The target is eukaryotic translation initiation factor 3 subunit K-like, from Teleopsis dalmanni.

Target sequence: MAKLEVFKAKTTAVANIKDIINSIEKYNPANKAALEEYVQSQSADESYDLEAYLSLLQLYKFYPKMVNNDISYMILLKCLSQIQRADFSIAKALLLPQQLNDLTVKVIFHMSEYLESADFPAFWKLAYEIPAMFVNVKGFFDAIRRHICVLVGLTFKKINKSTLNLLLGNIDDAELIIWIKKNNWKLVDNMVEMNAATQNENEVVLNDIGLDDVITLLTHIE

Starting nanobody, numbered sequentially along the chain: QVQLVESGGGSVQPGGSLRLSCVVSGYSIRKYAHGWFRQVPGKGLEWVSGILDNVGLTYYADSVKGRFTISQDNAKNTVYLQMNSLKPEDTAMYYCAAGRIMSNSADKYDYWGKGTQVTVSS

Predicted complex (target, then binder):
């Protein structure tokens, strides 16, 4: 009963948000709280709506005193979790100077630089020092690991299990085996062997991964 | 019990130097971001500098950049602020703070010291 009522309310709120975003109401500061609650809801259930995120960032540009830093962090992390898309670069371009001076934002930018350069060990080292930042963005680390697996599958015929785990953030063996199975890779002794079957789910991502990304990854793996 | 204890404040002439220390206990110094804030009576807290030592990130307010250096010694559980080329406008109560994320906003910091006074006057 309560679960069904929450579902109905969430569905209604999503419809209202789409009406706001698709009209001049997206510029109305009275809608700030509704848009912020929508962003929080999407961060908690792993849903994604770039248009809503950009609308809220644009509203902050028009009304700088209304900036909510915690919501801005959520938007930036949501966009960063979609590494293969240009979404983070677009969100970054909408930030106010006061937001660019925010230290939490600067740390998020530093993480984005590690991810863009495929320096995944450096990314994990930074991310694990600030785990509180990710508490409200469900599935962030898994999204990063999905991206890393795509890149590894395109780069290697086989890779040492310990090297793969370094790239995936030093997760436990049970979780590492789950990731290996998800990608249809074979674990033989201490070597993980990639096969052509891993290409099906990653075709769109292949169009977003350039030769420079592959070369950069190779420079971080001996 | 968490404690942050600042020391090293005092009076100095313009152009002088001081080194503030913040000795921490009751938590793992490696798992927190640390910052220095300062307050002039009748004004709000002003962020001065921040450090996330394990990844080598340090940040400074524009008003102190190039003159102040933040550092951390994990073996001594101490955060330092080396203050050089001090100016009268640096006169303030200086506070050490620890938080779960790097921020220049005071409300993001969980633990605070009681402060140490720095006075720069001729």

Every structure and outcome here is a prediction from a structural model, plausible but untested by experiment.

We begin with N104->V, in the binder's CDR3, which the calculation strongly disfavors. The original asparagine hydrogen-bonds to the backbone of target N101 and L103 and rests against L103. With valine, the model cannot place the binder reliably. A valine side chain cannot make those bonds, so we can infer that they help anchor the loop. The starting design remains the running best.

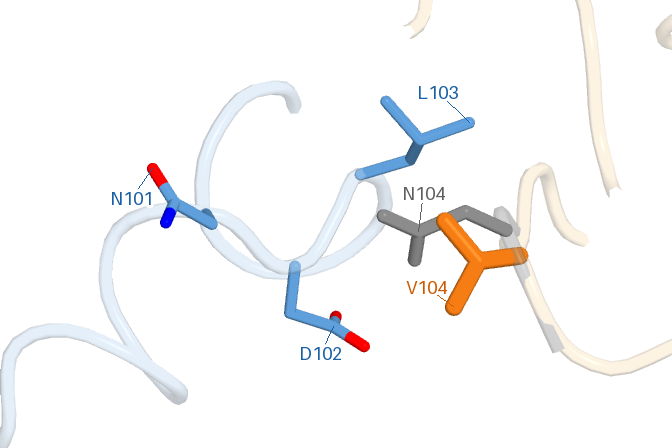
N104->V is shown beside target N101, D102 and L103, with the old side chain gray, the new one orange and the target residues blue. In every panel, a dashed line is a polar contact in that particular model; some don't hold up in repeat predictions, and the text doesn't count them.

The next candidate, L52->I/R100->S, ranks worse. In CDR2, L52 only grazes target L126, E129 and I130, whereas isoleucine settles against L126 and E129. Position 100 in CDR3 stays at the fringe, and binder N104 picks up target D102. These added contacts do not explain the decline, and we keep neither substitution.

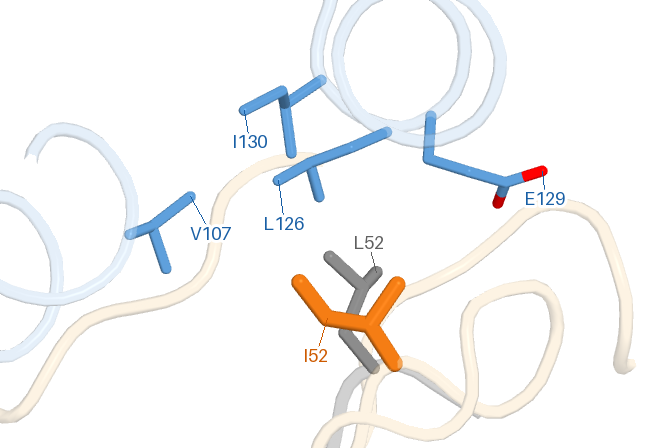
L52->I is shown with target V107, L126, E129 and I130.

L57->F/R100->F is predicted to be neutral. In CDR2, L57 leans on target H110, and the larger phenylalanine reaches Y114 and L126 as well. The other new ring, at binder position 100, hardly meets the target. Covering more surface brings this pair no net gain, so the running best stays.

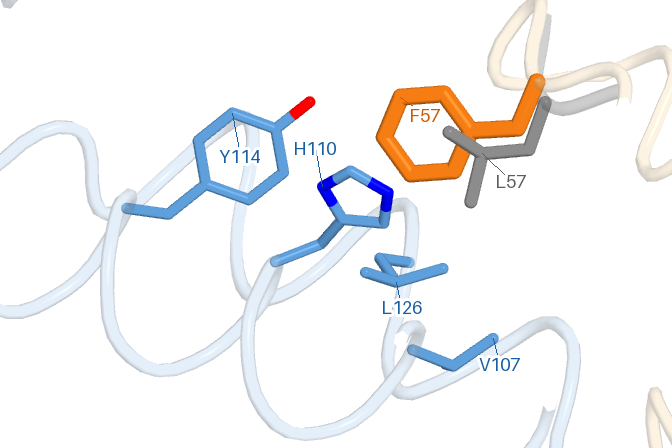
L57->F is shown with target V107, H110, Y114 and L126.

Now take N104->A/K108->S, which is predicted to be harmful. These shorter CDR3 side chains give up the asparagine's bonds to the target backbone and the lysine's salt bridge with target D70. The binder shifts, and its M102 loses both hydrogen bonding to target T104 and contact with V107. The polar contacts may hold the loop in register, though we cannot separate the two substitutions. Both are dropped.

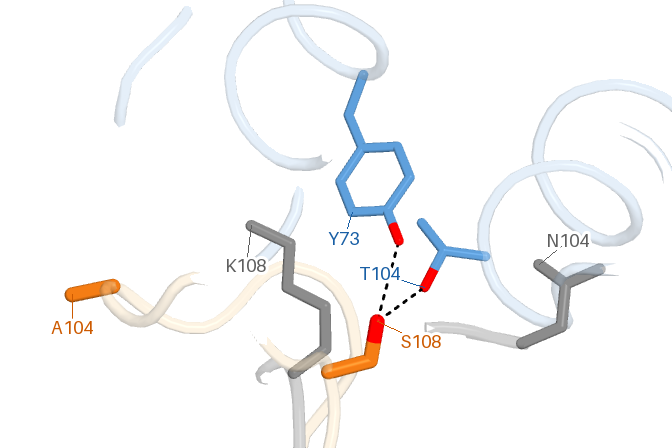
N104->A/K108->S is shown near target Y73 and T104, with the old binder laid onto the new pose.

For R100->Q/M102->L, also in CDR3, the predicted effect is beneficial. Arginine only skims target I130 and A132, while glutamine sits against A132. Leucine keeps methionine's contacts with target L103 and V107 and a hydrogen bond to T104, although the bond joining the two backbones is lost. A less flexible hydrophobic side chain may suit that patch, but either substitution could be responsible. This becomes the running best.

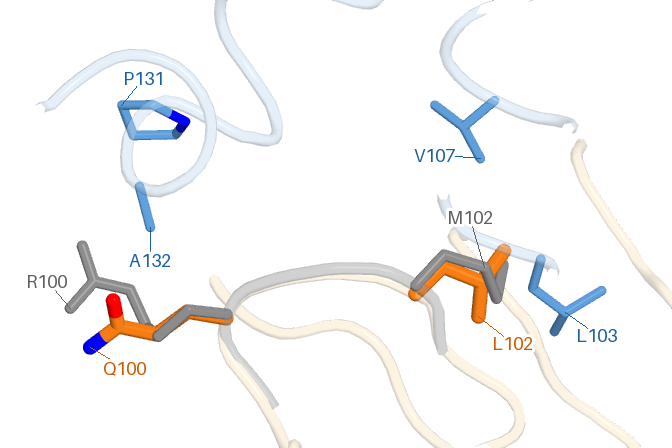
R100->Q/M102->L is shown with target L103, V107, P131 and A132.

On that background, N54->T/L102->D ranks far worse. Threonine in CDR2 preserves the hydrogen bond to target E129 and adds contact with K125, while binder Y59 gains target V107 and H110. Aspartate keeps target L103 and T104 but loses V107. The cost of burying a charge on a hydrophobic patch is a plausible cause, though it is not tested alone. We discard the pair.

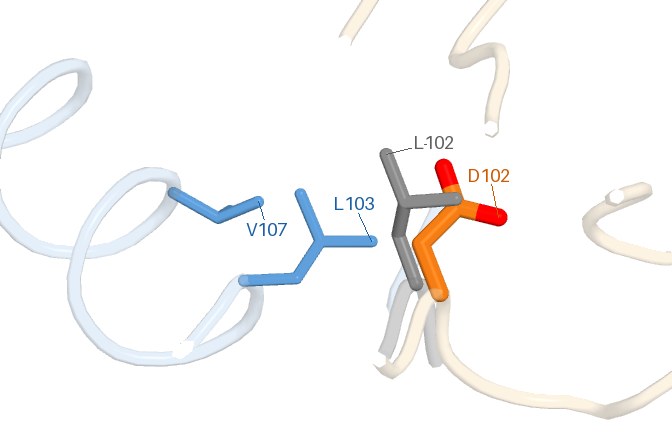
L102->D is shown with target L103 and V107.

A33->P, in CDR1, is favored by the calculation. Alanine has no lasting contact, whereas proline lies against target I130. Binder L52 also closes in on target V107, L126 and E129. In exchange, hydrogen bonds from binder N54 to target E129 and from binder N104 to target N101 go, as does binder Y59's contact with target K106. Proline may help by adding nonpolar surface or by stiffening its loop, and it joins the running best.

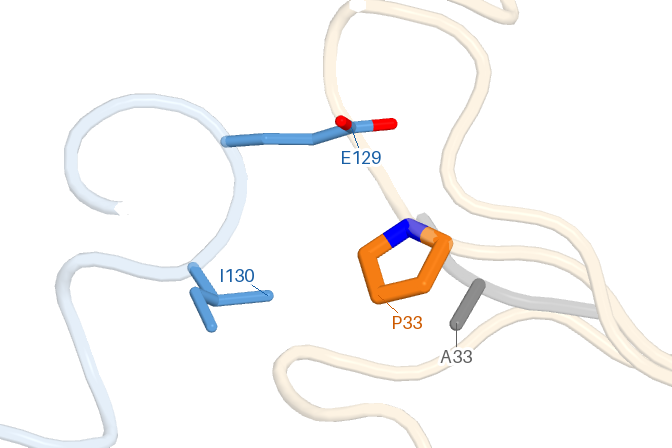
A33->P is shown with target E129 and I130.

L52->E/N104->K is predicted to be highly deleterious. No reliable bound arrangement emerges, so we can only reason from the old contacts. Glutamate would bring a negative charge beside target V107, L126 and the acidic E129, and lysine would probably disrupt the asparagine's bond to the backbone of target L103. Neither is carried forward.

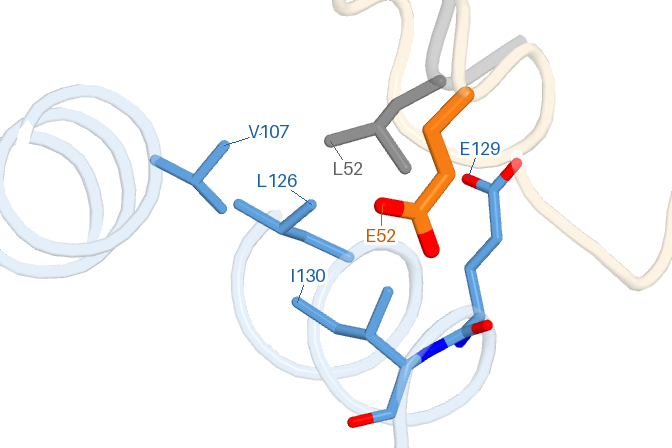
L52->E is shown near target V107, L126, E129 and I130, with the variant laid onto the earlier design's pose.

With I101->W, in CDR3, the design ranks worse. Isoleucine touches target A132 and M133; tryptophan keeps both, reaches I130 and hydrogen-bonds to T104. Binder N54 gains hydrogen bonds too. However, binder P33 loses target I130, and binder L52 loses target V107 and L126. The bulky ring may make its contacts at its neighbors' expense. We keep isoleucine.

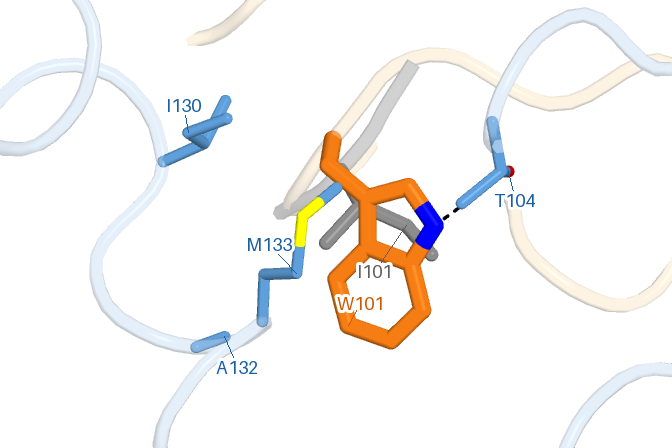
I101->W is shown with target T104, I130, A132 and M133.

The candidate Y32->M/L52->F/N54->R/L102->F spans all three CDRs and is strongly disfavored. Arginine forms a salt bridge with target E129, while methionine has no stable partner. Both phenylalanines lose the contact their leucines make with target V107, and binder P33 parts from target I130. Perhaps the rings fit this surface poorly, but we cannot single out a cause. The running best is unchanged.

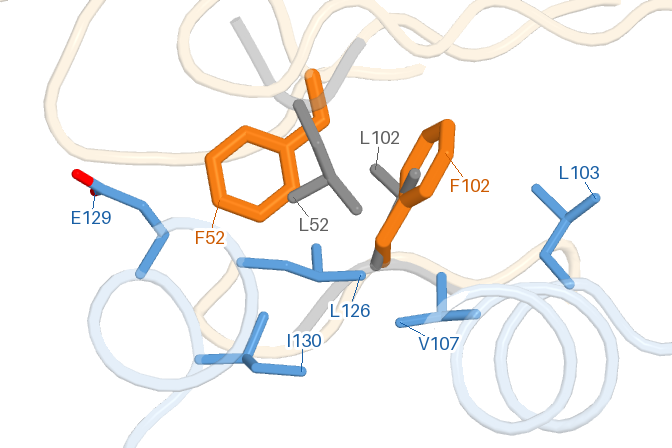
L52->F/L102->F is shown with target L103, V107, L126, E129 and I130.

Next comes L52->A/N54->L/V55->R/S103->N, which ranks far worse. In CDR2, positions 52 and 54 are left just brushing target E129. V55 nestles among target Y114, A122, K125 and L126, of which arginine retains only A122, and binder D53 ends up near the like charge of target E129. In CDR3, the new asparagine hydrogen-bonds to target Y73, D102 and T104, apparently too little to offset the CDR2 losses. We set this candidate aside.

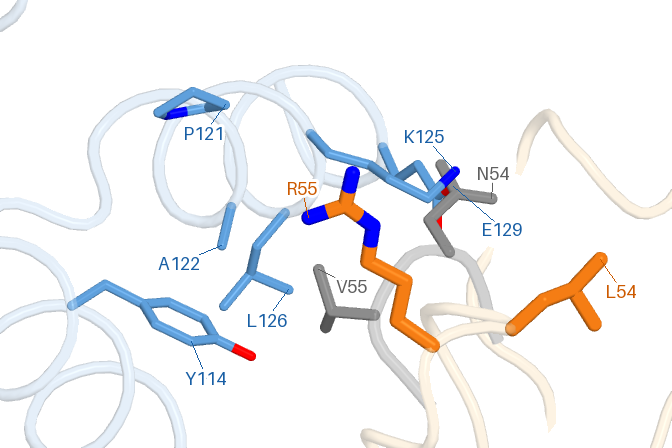
N54->L/V55->R is shown with target Y114, P121, A122, K125, L126 and E129.

D53->L, in CDR2, is predicted to be harmless, with no clear gain. Both residues make a backbone hydrogen bond with target E129, which may be why such different side chains are interchangeable. The running best keeps its aspartate.

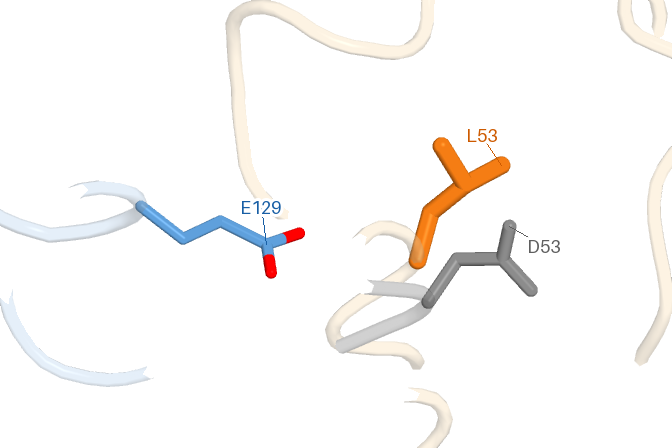
D53->L is shown with target E129.

For N54->P/Q100->Y/N104->P/D107->N, the predicted effect is severely harmful. The model finds no trustworthy placement. Beforehand, binder N54 and N104 hydrogen-bond to target E129 and L103 respectively, binder Q100 meets target A132, and binder D107 has no regular partner. Proline cannot donate hydrogen bonds and restricts the backbone, so it could upset both asparagine sites. None of these substitutions is retained.

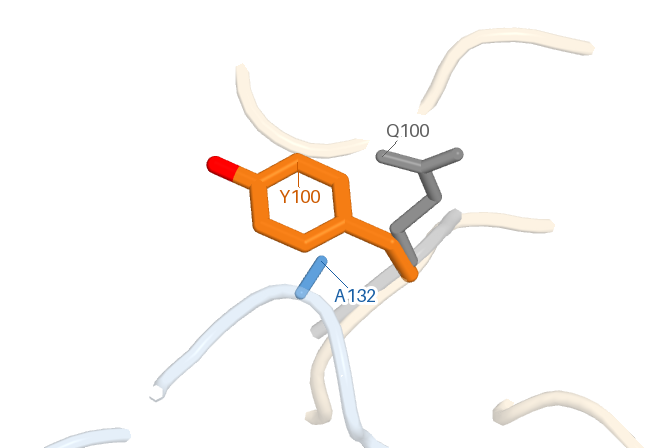
Q100->Y is shown near target A132, with the variant laid onto the earlier design's pose.

I29->V/R30->S/T58->I/Q100->P ranks better. The direct contacts hardly change: positions 29 in CDR1 and 58 in CDR2 stay off the target, position 30 still skims target E129, and proline takes over glutamine's contact with target A132. Elsewhere, binder N54, Y59 and N104 recover their interactions with target E129, K106 and N101 respectively, while binder P33 loses target I130 and binder L52 loses target V107 and L126. Altered loop shape might explain the gain, but no single substitution can be credited. This becomes the running best.

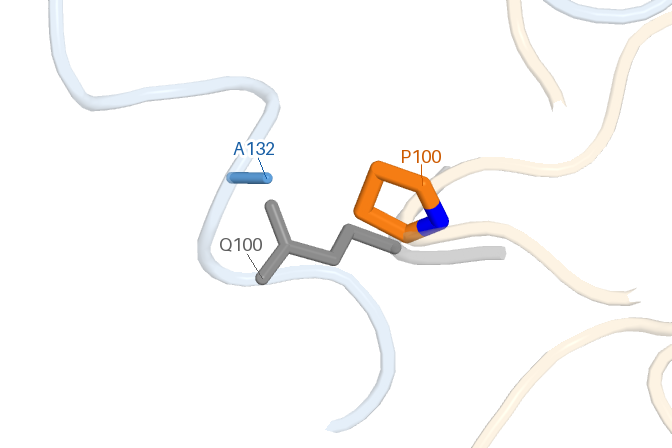
Q100->P is shown with target A132.

V55->L/Y59->H, both in CDR2, is heavily disfavored by the calculation. Leucine keeps target K125 and L126 and adds E129, which binder L52 now loses. Histidine holds on to target L103 but lacks tyrosine's contact with K106 and its hydrogen bond to H110. The smaller ring may fail to span those residues, though crowding by leucine could also contribute. We keep valine and tyrosine.

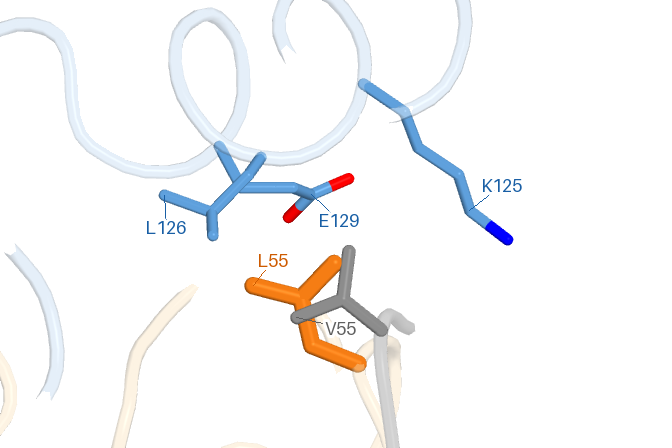
V55->L is shown with target K125, L126 and E129.

The overall best therefore carries I29->V/R30->S/A33->P/T58->I/R100->P/M102->L, and it ranks far better than the start, with a confidently predicted interface.

Its sequence: QVQLVESGGGSVQPGGSLRLSCVVSGYSVSKYPHGWFRQVPGKGLEWVSGILDNVGLIYYADSVKGRFTISQDNAKNTVYLQMNSLKPEDTAMYYCAAGPILSNSADKYDYWGKGTQVTVSS

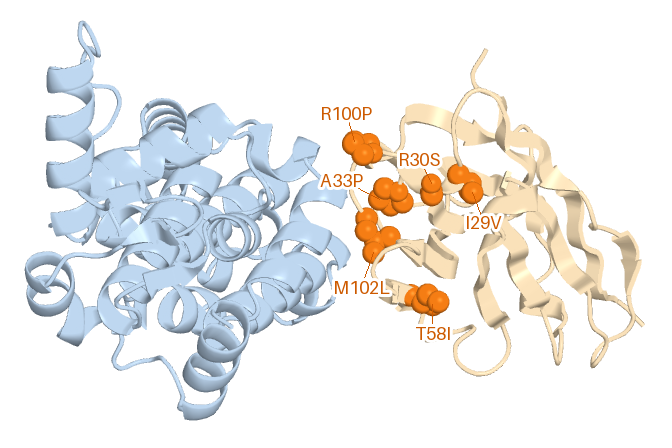
The whole final complex is shown with the target pale blue, the binder pale orange and the side chains that differ from the start as orange spheres.

So what does this target want from a binder? In CDR3, the predictions favor asparagine at 104, bonded to the backbone of target N101 and L103, and moderately sized aliphatic side chains nearby: L102 against target L103 and V107, and I101 against target M133. Binder K108 supplies a positive charge for target D70, though its value is never isolated. Proline is favored at binder position 33 and, as part of a group, at 100.

In CDR2, the favored design has L52 and a hydrogen-bonding N54 at target E129, a compact V55 against target K125 and L126, and Y59 spanning target L103, K106 and H110. Framework W47 also covers target L103. Binder position 53 tolerates leucine, and 57, beside target H110, appears to accept phenylalanine.

The predictions argue most directly against valine at binder position 104 and tryptophan at 101. Combined substitutions also caution against other replacements of N104, charged or aromatic residues at 52 and 102, and changes to N54, V55 or Y59. On this surface, extra contacts alone do not mean better predicted binding.